# Substitutions in a nanobody against carboxymethylenebutenolidase

Target, a bacterial carboxymethylenebutenolidase: MVSFHGLLHSPENVSVVKPIRTKILALHGYEDPMVPVSQVTAFENEMTNAHADWQVHVYGNTKHAFTNPQANDPNLGTVYNNVADKRSWVTMKSFFEEIFKT

Starting nanobody, numbered sequentially along the chain: EVQLVESGGGLVQAGGFLRLSCELRGSTSGLTIDAWFRQAPGKEREFVAGMFSNGDKLEFVKGRFTISRDNAKSTVYLQMSSLKPEDTAIYFCARVDIDLPGGFLKLKFYWGRGTQVTVSS

The predicted pose of the binder on its target:
Amino acid sequence: MVSFHGLLHSPENVSVVKPIRTKILALHGYEDPMVPVSQVTAFENEMTNAHADWQVHVYGNTKHAFTNPQANDPNLGTVYNNVADKRSWVTMKSFFEEIFKT
Amino acid sequence: EVQLVESGGGLVQAGGFLRLSCELRGSTSGLTIDAWFRQAPGKEREFVAGMFSNGDKLEFVKGRFTISRDNAKSTVYLQMSSLKPEDTAIYFCARVDIDLPGGFLKLKFYWGRGTQVTVSS
């Protein structure tokens, strides 16, 4: 099911008791300095408690903004990763095929 | 703010051709999808075709409808061929901004006003 009113939000913006009705995909760089492992776990727990249809894919040797070819700031940890970009692209395209079909 | 303006709709005979245009004004950064949806009377809006900012395509009306983009003109096209009466609908252009803060996929949709396509038998 695709909801045009149910944009994906950060976990902090979901403060209601109602279940999340939209599909959620997270593409996570394991070494992303802006997203600690505990934050990923907290997100997964929140989505499970909200009965969301969620999935998290984690890419090794991969930092923040890894799908953006213009990301080139190693000091901030925003670095393009060609391998992770290609791998995550297949997943992302399949996700959109699923949500647009409904 | 992103603004989308469709054009090129009209009345056409079955078997005919149309090319729809969508001018996209305003900018967003990052990964986007420029897409066409359609809505026939009494039905839900459905995806027709889309193009990611990297040029990859999703085309659901195989063999008949083709999406293309002219980046210099900030314009996305839907080339429609072998049109059938069941293709009659309002066709909407959309931009989908894909925001990945911390790797979480967030979608924001921007919609055009739509352009009517009517295919007569």
């Amino acid at each position: 099911m695709v909801s045009f009113h149910g944009l994906l939000h950060s976990p902090e913006n979901v403060s209601v008791v109602k279940p999340i009705r939209t599909k959620i995909l997270a593409l996570h760089g394991y070494e992303d300095p802006m997203v600690p492992v505990s934050q990923v776990t907290a997100f997964e727990n929140e989505m499970t408690n909200a009965h969301a249809d969620w999935q998290v894919h984690v890419y090794g040797n991969t930092k923040h903004a890894f799908t953006n070819p213009q990301a080139n700031d190693p000091n901030l940890g925003t670095v393009y990763n060609n391998v992770a970009d290609k791998r995550s692209w297949v997943t992302m395209k399949s996700f959109f095929e699923e949500i647009f079909k409904t | 703010e992103v603004q989308l303006v469709e054009s090129g709709g009209g009345l056409v005979q079955a078997g005919g051709f149309l090319r729809l245009s969508c001018e996209l004004r305003g900018s967003t950064s990052g990964l986007t999808i420029d897409a066409w949806f359609r809505q026939a009377p009494g039905k839900e809006r459905e995806f027709v075709a889309g193009m990611f900012s990297n040029g990859d395509k999703l085309e659901f009306v195989k063999g008949r409808f083709t999406i293309s983009r002219d980046n210099a003109k900030s314009t996305v096209y839907l080339q429609m061929s072998s049109l059938k009466p069941e293709d009659t609908a309002i066709y909407f252009c959309a931009r989908v901004d894909i925001d990945l803060p911390g790797g979480f996929l967030k979608l924001k949709f921007y919609w055009g006003r739509g352009t009517q396509v009517t295919v007569s038998s």

All structures and binding outcomes here are computed, not measured.

(1) The first mutant is Val96→Ile + Phe104→Ile + Lys106→Gln, all in the binder's CDR3 loop. Of the original residues, only Phe104 has steady contacts, with target Ala26 and Phe43. Predicted affinity rises sharply, and this becomes the template for further substitutions. Ile104 keeps target Phe43, Gln106 grazes target Val2, and Ile96 reaches target Phe100. Its extra carbon may fill a hydrophobic gap, though no substitution is tested alone.

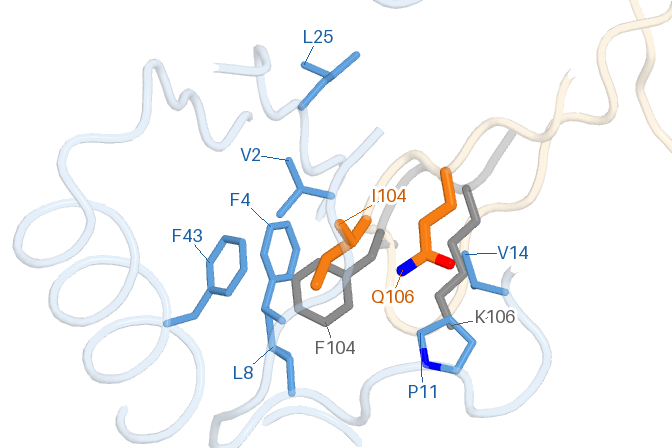
Phe104→Ile + Lys106→Gln near target Val2, Leu25 and Phe43, with old side chains gray, new ones orange and target residues blue. The close-ups each come from a single predicted structure, whose polar contacts are dashed; the text follows the consensus of the predictions, so the two can differ.

(2) Ile96→Met + Gly103→Met + Ile104→Leu + Gln106→Leu alters residues that respectively touch target Phe100, hydrogen-bond to the Leu27 backbone, rest on Phe43 and brush Val2. Predicted binding is much weaker, so the template stays. The mutant cannot be placed reliably, leaving the cause unclear.

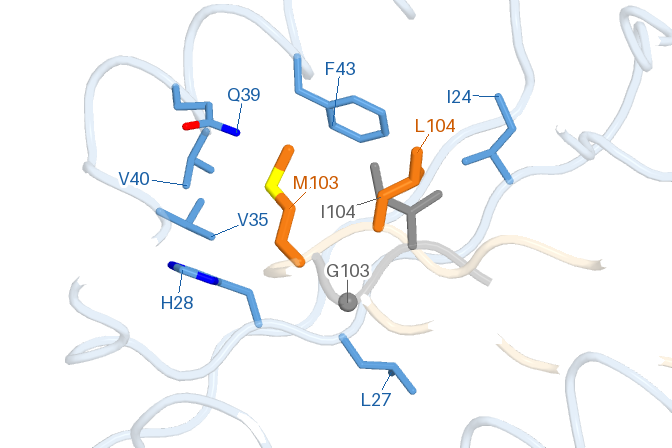
Gly103→Met + Ile104→Leu near target Leu27 and Phe43.

(3) In Leu31→Met + Leu58→Arg + Gly102→Phe + Gly103→Pro, the outgoing leucines cover target Trp89, Met92, Lys93 and Glu97, while the glycines skim target Leu8 and bond to Leu27. The modelled interface deteriorates badly. No trustworthy pose emerges; proline, which lacks an amide hydrogen, may disrupt the backbone pairing.

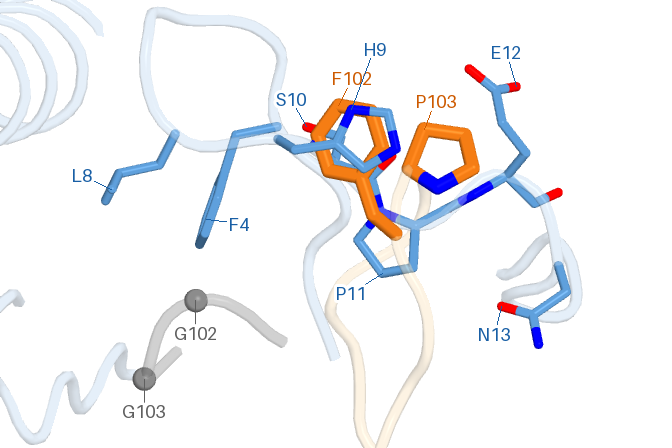
Gly102→Phe + Gly103→Pro, overlaid on the template pose, near target Phe4, Leu8 and His9.

(4) Leu31→Ser + Leu100→Met + Gly103→Leu + Leu107→Lys replaces the partners of target Trp89, Met92, Leu27 and Phe96. Predicted affinity falls. In a shifted pose, Met100 adds target Thr67 and Met92, Leu103 keeps the backbone bond, and Lys107 stays on target Phe96. However, Ser31 hardly reaches target Trp89, and binder Asp56 loses it. Reduced cover there, or a charge against phenylalanine, may outweigh the gains.

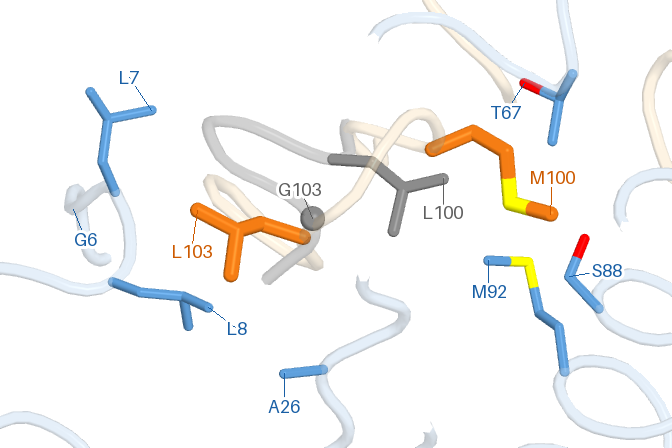
Gly103→Leu + Leu100→Met near target Ala26, Thr67 and Met92.

(5) Gly30→Arg + Leu31→Pro + Thr32→Tyr changes a CDR1 stretch where only Leu31 engages the target, at Trp89 and Met92. Predicted binding is weaker. Pro31 retains only target Trp89. As the pose moves, binder Ile33 loses target Phe100 and binder Asp56 trades target Trp89 for Lys93, suggesting that the reshaped loop seats less well in this template.

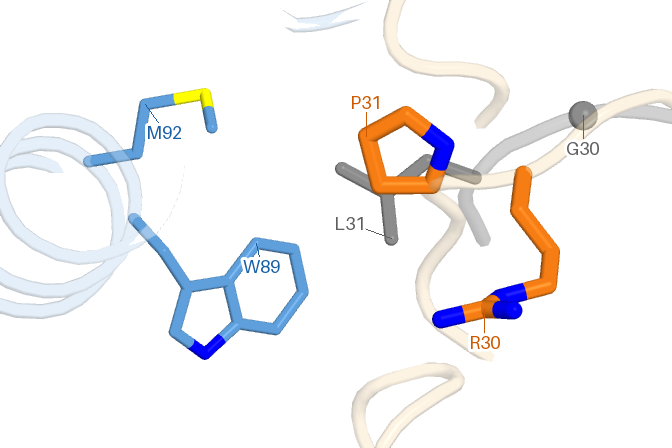
Leu31→Pro + Gly30→Arg with target Trp89 and Met92.

(6) Next comes Asn54→Tyr + Ile104→Arg + Leu105→Ala. Asn54 touches target Trp89 and Ile104 target Phe43; Leu105 pairs with the backbone of target Leu25 and nestles among Leu25, Met92, Phe95 and Phe96. Predicted affinity falls steeply. The placement is uncertain, but alanine would probably leave that hydrophobic pocket underfilled.

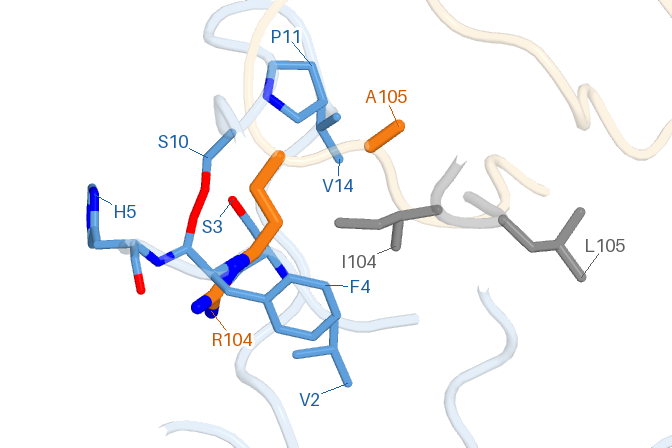
Ile104→Arg + Leu105→Ala, overlaid on the template pose, near target Val2, Phe4 and Pro11.

(7) Leu31→Gly + Ile33→Leu + Leu58→Gly involves side chains lying along the target helix from Trp89 to Phe100, with Ile33 against target Phe96 and Phe100. The modelled interface deteriorates greatly. No dependable complex results, plausibly because glycines remove packing surface and loosen the loops.

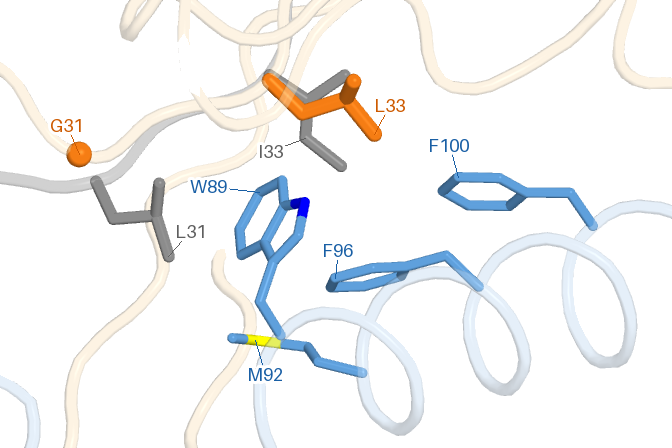
Ile33→Leu + Leu31→Gly, overlaid on the template pose, with target Trp89, Met92, Phe96 and Phe100.

(8) Ile98→Leu + Pro101→Phe + Leu105→Phe replaces a neighbor of target Phe96, a proline without steady contacts and the pocket leucine. Predicted binding is far weaker. Leu98 and Phe105 keep the old packing partners, and Phe101 gains target His64 and Ala65, yet binder Ile33 slips off target Phe100. The added bulk may displace the binder.

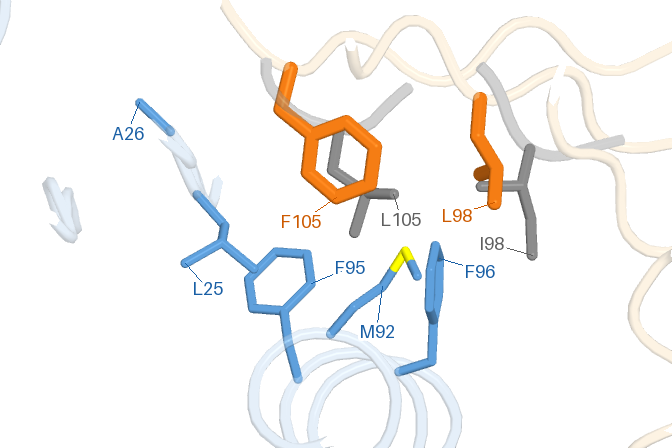
Leu105→Phe + Ile98→Leu with target Leu25, Met92, Phe95 and Phe96.

(9) In Phe52→Leu + Leu100→Val + Phe109→Glu, the original Phe52 spans target Trp89, Lys93 and Phe96, Leu100 meets target Leu27, and Phe109 grazes target Phe100. A large fall in predicted affinity follows. The geometry is unresolved, though smaller side chains and a new charge may suit this nonpolar surface poorly.

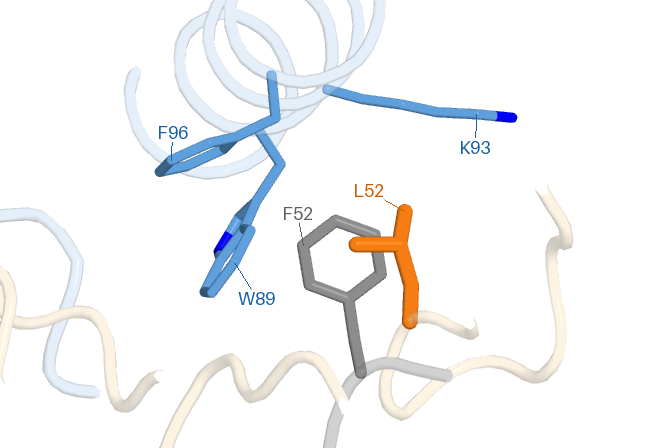
Phe52→Leu with target Trp89, Lys93 and Phe96.

(10) Ile33→Phe + Phe52→Met + Leu58→Tyr exchanges residues that together cover target Trp89, Lys93, Phe96, Glu97 and Phe100. The modelled interface deteriorates severely. With no reliable pose, crowding by the new rings is only a guess.

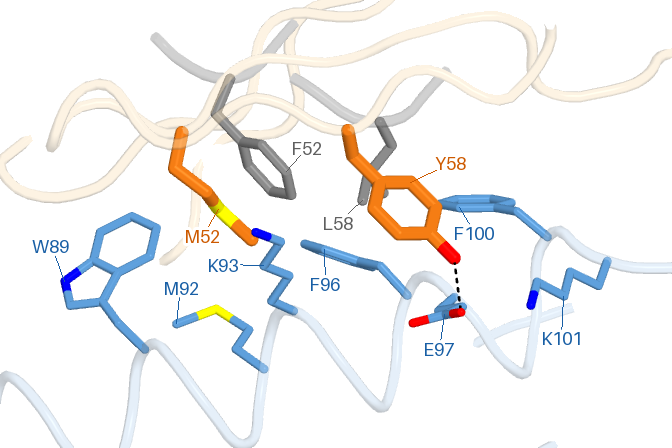
Phe52→Met + Leu58→Tyr along target Trp89, Lys93, Phe96 and Glu97.

(11) Leu31→Pro + Thr32→Tyr + Leu107→Thr + Phe109→Tyr revisits CDR1, beside target Trp89 and Met92, and changes residues resting on target Phe96 and brushing Phe100. Predicted binding is stronger, making this the template. Pro31 keeps target Trp89, and Thr107 and Tyr109 preserve their predecessors' contacts. Binder Leu58 gains target Phe100, while binder Asp56 moves from target Trp89 to Lys93. Mutant 5 shares the CDR1 pair, so the difference may lie in the CDR3 substitutions or the absence of Arg30.

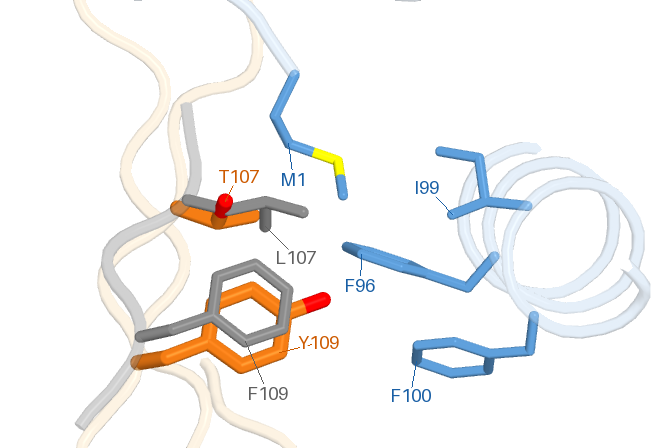
Leu107→Thr + Phe109→Tyr near target Phe96, Ile99 and Phe100.

(12) Ile98→Tyr + Leu105→Arg + Thr107→Val replaces residues around target Phe96, including the pocket leucine. Predicted affinity falls. Tyr98 adds target Val2 and Met92, but Arg105 and Val107 merely skim target Met1, and the backbone bonds to target Leu25 and Leu27 vanish. The cost of burying a charge probably drives Arg105 out.

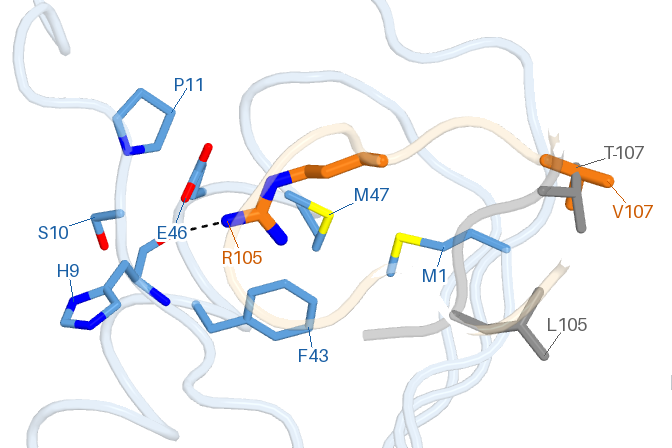
Leu105→Arg + Thr107→Val, with the template overlaid on the new pose, near target Met1 and Phe43.

(13) Ser29→Pro + Gly30→Arg + Asp97→Gln changes only residues lacking steady target contacts. The modelled interface improves, and this mutant becomes the template. The new residues make no steady contacts either. Binder Asp56, however, gains a hydrogen bond to target Trp89 and a salt bridge to target Lys93, which binder Leu58 releases. Binder Ile98 also reaches target Met92. The benefit is presumably indirect, through loop shape.

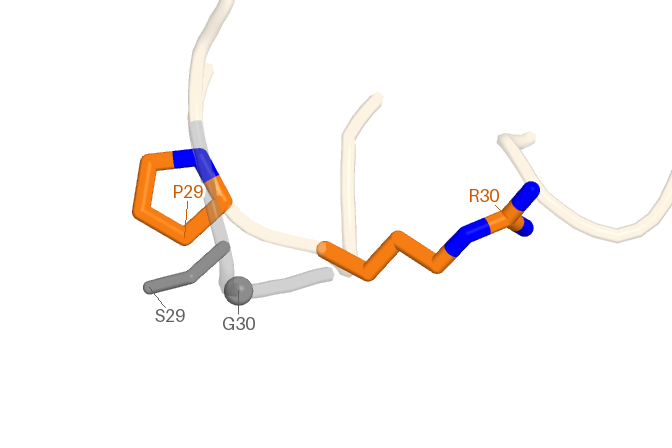
Ser29→Pro + Gly30→Arg, with no target residue close enough to draw.

(14) Ile33→Thr + Leu58→Thr + Gly102→His affects packing against target Phe96, Glu97 and Phe100, plus a glancing contact with Phe4. Predicted binding is much weaker. The binder has no convincing placement; small, polar threonines may cover the aromatic rings inadequately.

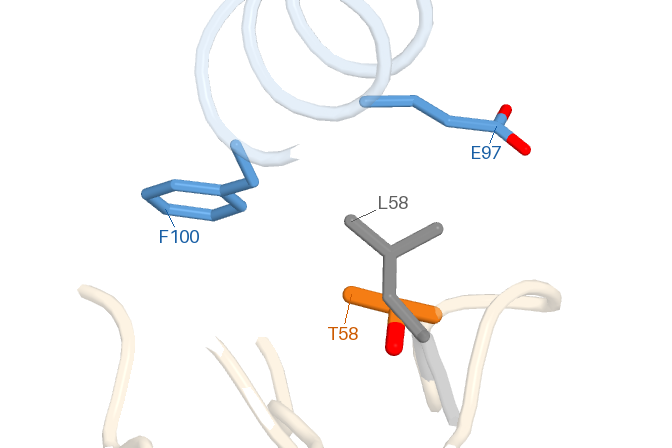
Leu58→Thr, overlaid on the template pose, with target Glu97 and Phe100.

(15) In Ser53→Leu + Ile98→Thr + Gly102→Ile, the outgoing Ile98 lies against target Met92 and Phe96, while the others brush target Trp89 and Phe4. Predicted affinity falls sharply. Ile102 finds target His9, but Thr98 loses target Met92, and binder Pro31, Ile33 and Leu100 each lose packing. A bulkier turn or thinner hydrophobic cover could explain the shift.

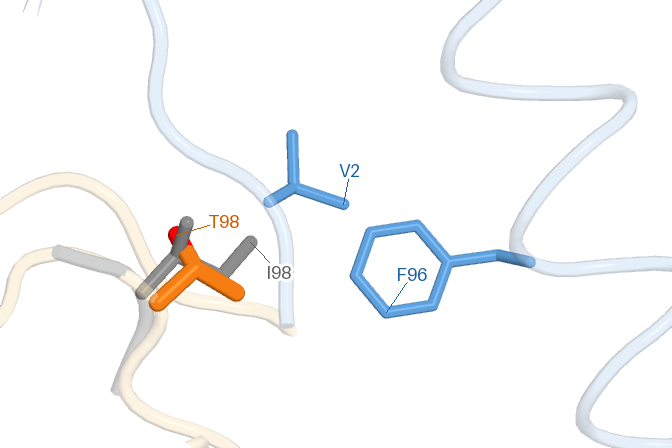
Ile98→Thr, with the template overlaid on the new pose, near target Val2 and Phe96.

(16) Gln97→Asp + Ile104→Phe + Gln106→Lys restores starting residues at positions where only Ile104 touches the target, at Phe43. The modelled interface deteriorates greatly. Phe104 still meets target Phe43 and Lys106 grazes target Val2, so the contacts do not explain the result, although it agrees with mutants 1 and 13.

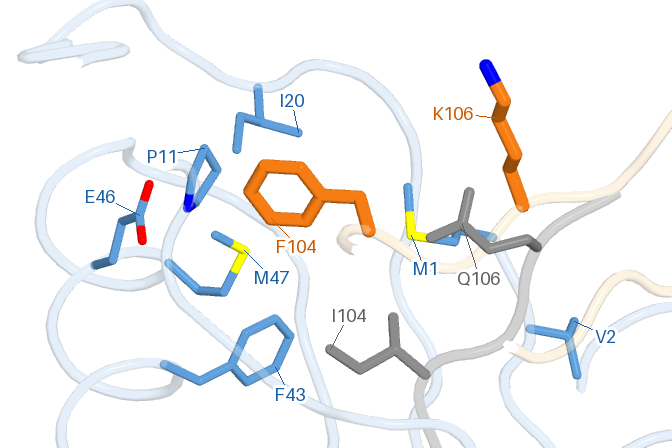
Ile104→Phe + Gln106→Lys, with the template overlaid on the new pose, near target Val2 and Phe43.

(17) Pro101→Val + Ile104→Gly + Tyr109→Gly replaces a proline without steady contacts, the partner of target Phe43 and a ring skimming target Phe100. Predicted binding is far weaker. Gly104 leaves target Phe43, and the backbone bonds to target Leu25 and Leu27 disappear. A more flexible CDR3 may slide out of register.

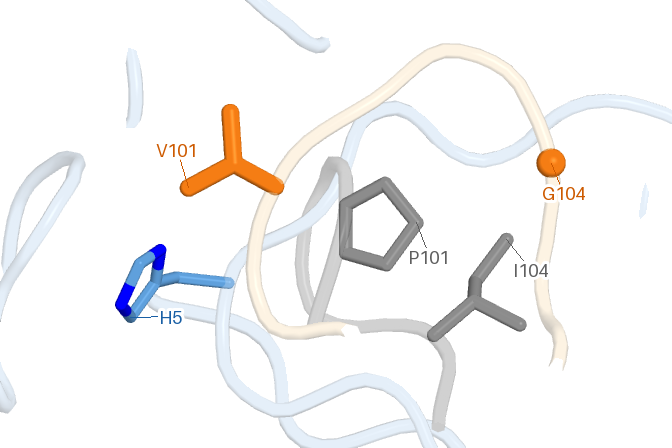
Ile104→Gly + Pro101→Val, with the template overlaid on the new pose, near target His5.

(18) Pro31→Arg + Leu58→Ile + Thr107→Leu changes the neighbors of target Trp89, Glu97, Phe100 and Phe96. Predicted affinity falls. Arg31 swaps target Trp89 for a salt bridge with Asp85, while Ile58 and Leu107 keep the old partners. Ile58 also gains packing against target Lys93, as binder Asp56 loses it. The new charge pair may not repay the lost packing.

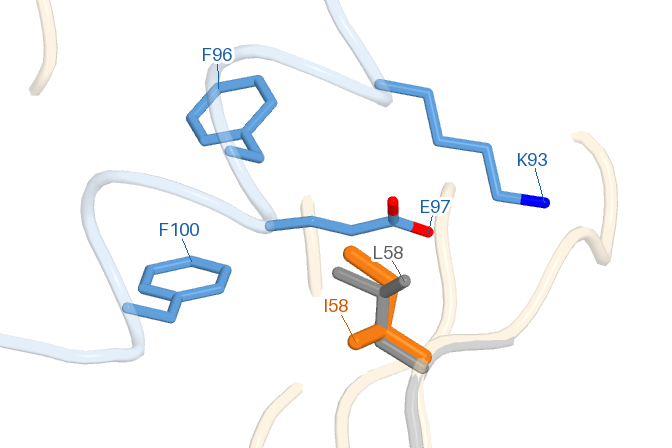
Leu58→Ile with target Lys93, Phe96, Glu97 and Phe100.

(19) Asp56→Gly + Ile98→Leu + Leu105→Glu involves the polar links to target Trp89 and Lys93 and the packing around target Met92 and Phe96. The modelled interface deteriorates heavily. Gly56 loses those links, Leu98 trades target Met92 for Phe4, and Glu105 abandons the pocket and its backbone bond. As in mutant 12, the pocket appears to reject charge.

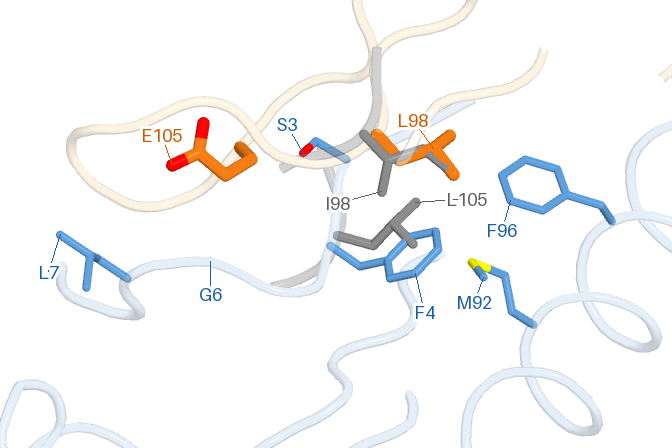
Leu105→Glu + Ile98→Leu, with the template overlaid on the new pose, near target Phe4, Met92 and Phe96.

The best design is mutant 13, which also carries the substitutions of mutants 1 and 11. Its modelled interface is confident, and its predicted binding is far stronger than the starting nanobody's.

Final sequence: EVQLVESGGGLVQAGGFLRLSCELRGSTPRPYIDAWFRQAPGKEREFVAGMFSNGDKLEFVKGRFTISRDNAKSTVYLQMSSLKPEDTAIYFCARIQIDLPGGILQTKYYWGRGTQVTVSS

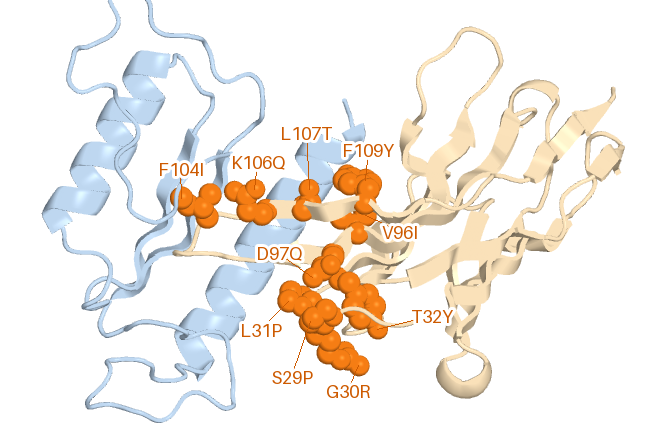
The final complex, with the target pale blue, the binder pale orange and side chains that differ from the start as orange spheres.

The predictions favor hydrophobic cover along the target helix bearing Trp89, Met92, Phe96 and Phe100. Binder Pro31, Ile33, Leu58, Ile96 and Ile98 supply aliphatic surfaces, and binder Phe37, Phe47, Phe52 and Phe60 supply rings. Binder Asp56 adds polar links to target Trp89 and Lys93, while a small threonine suffices at binder position 107.

They also favor a CDR3 whose backbone at positions 103 and 105 pairs with target Leu27 and Leu25. Medium aliphatic side chains accompany it: binder Leu100 on target Leu27, binder Ile104 on target Phe43, and binder Leu105 in the pocket. Mutants that put charge at binder position 105, cut interface side chains to glycine, or enlarge binder Gly102 or Gly103 are disfavored. These are inferences from grouped substitutions, and context matters: every substitution in the disfavored mutant 5 appears in the final design.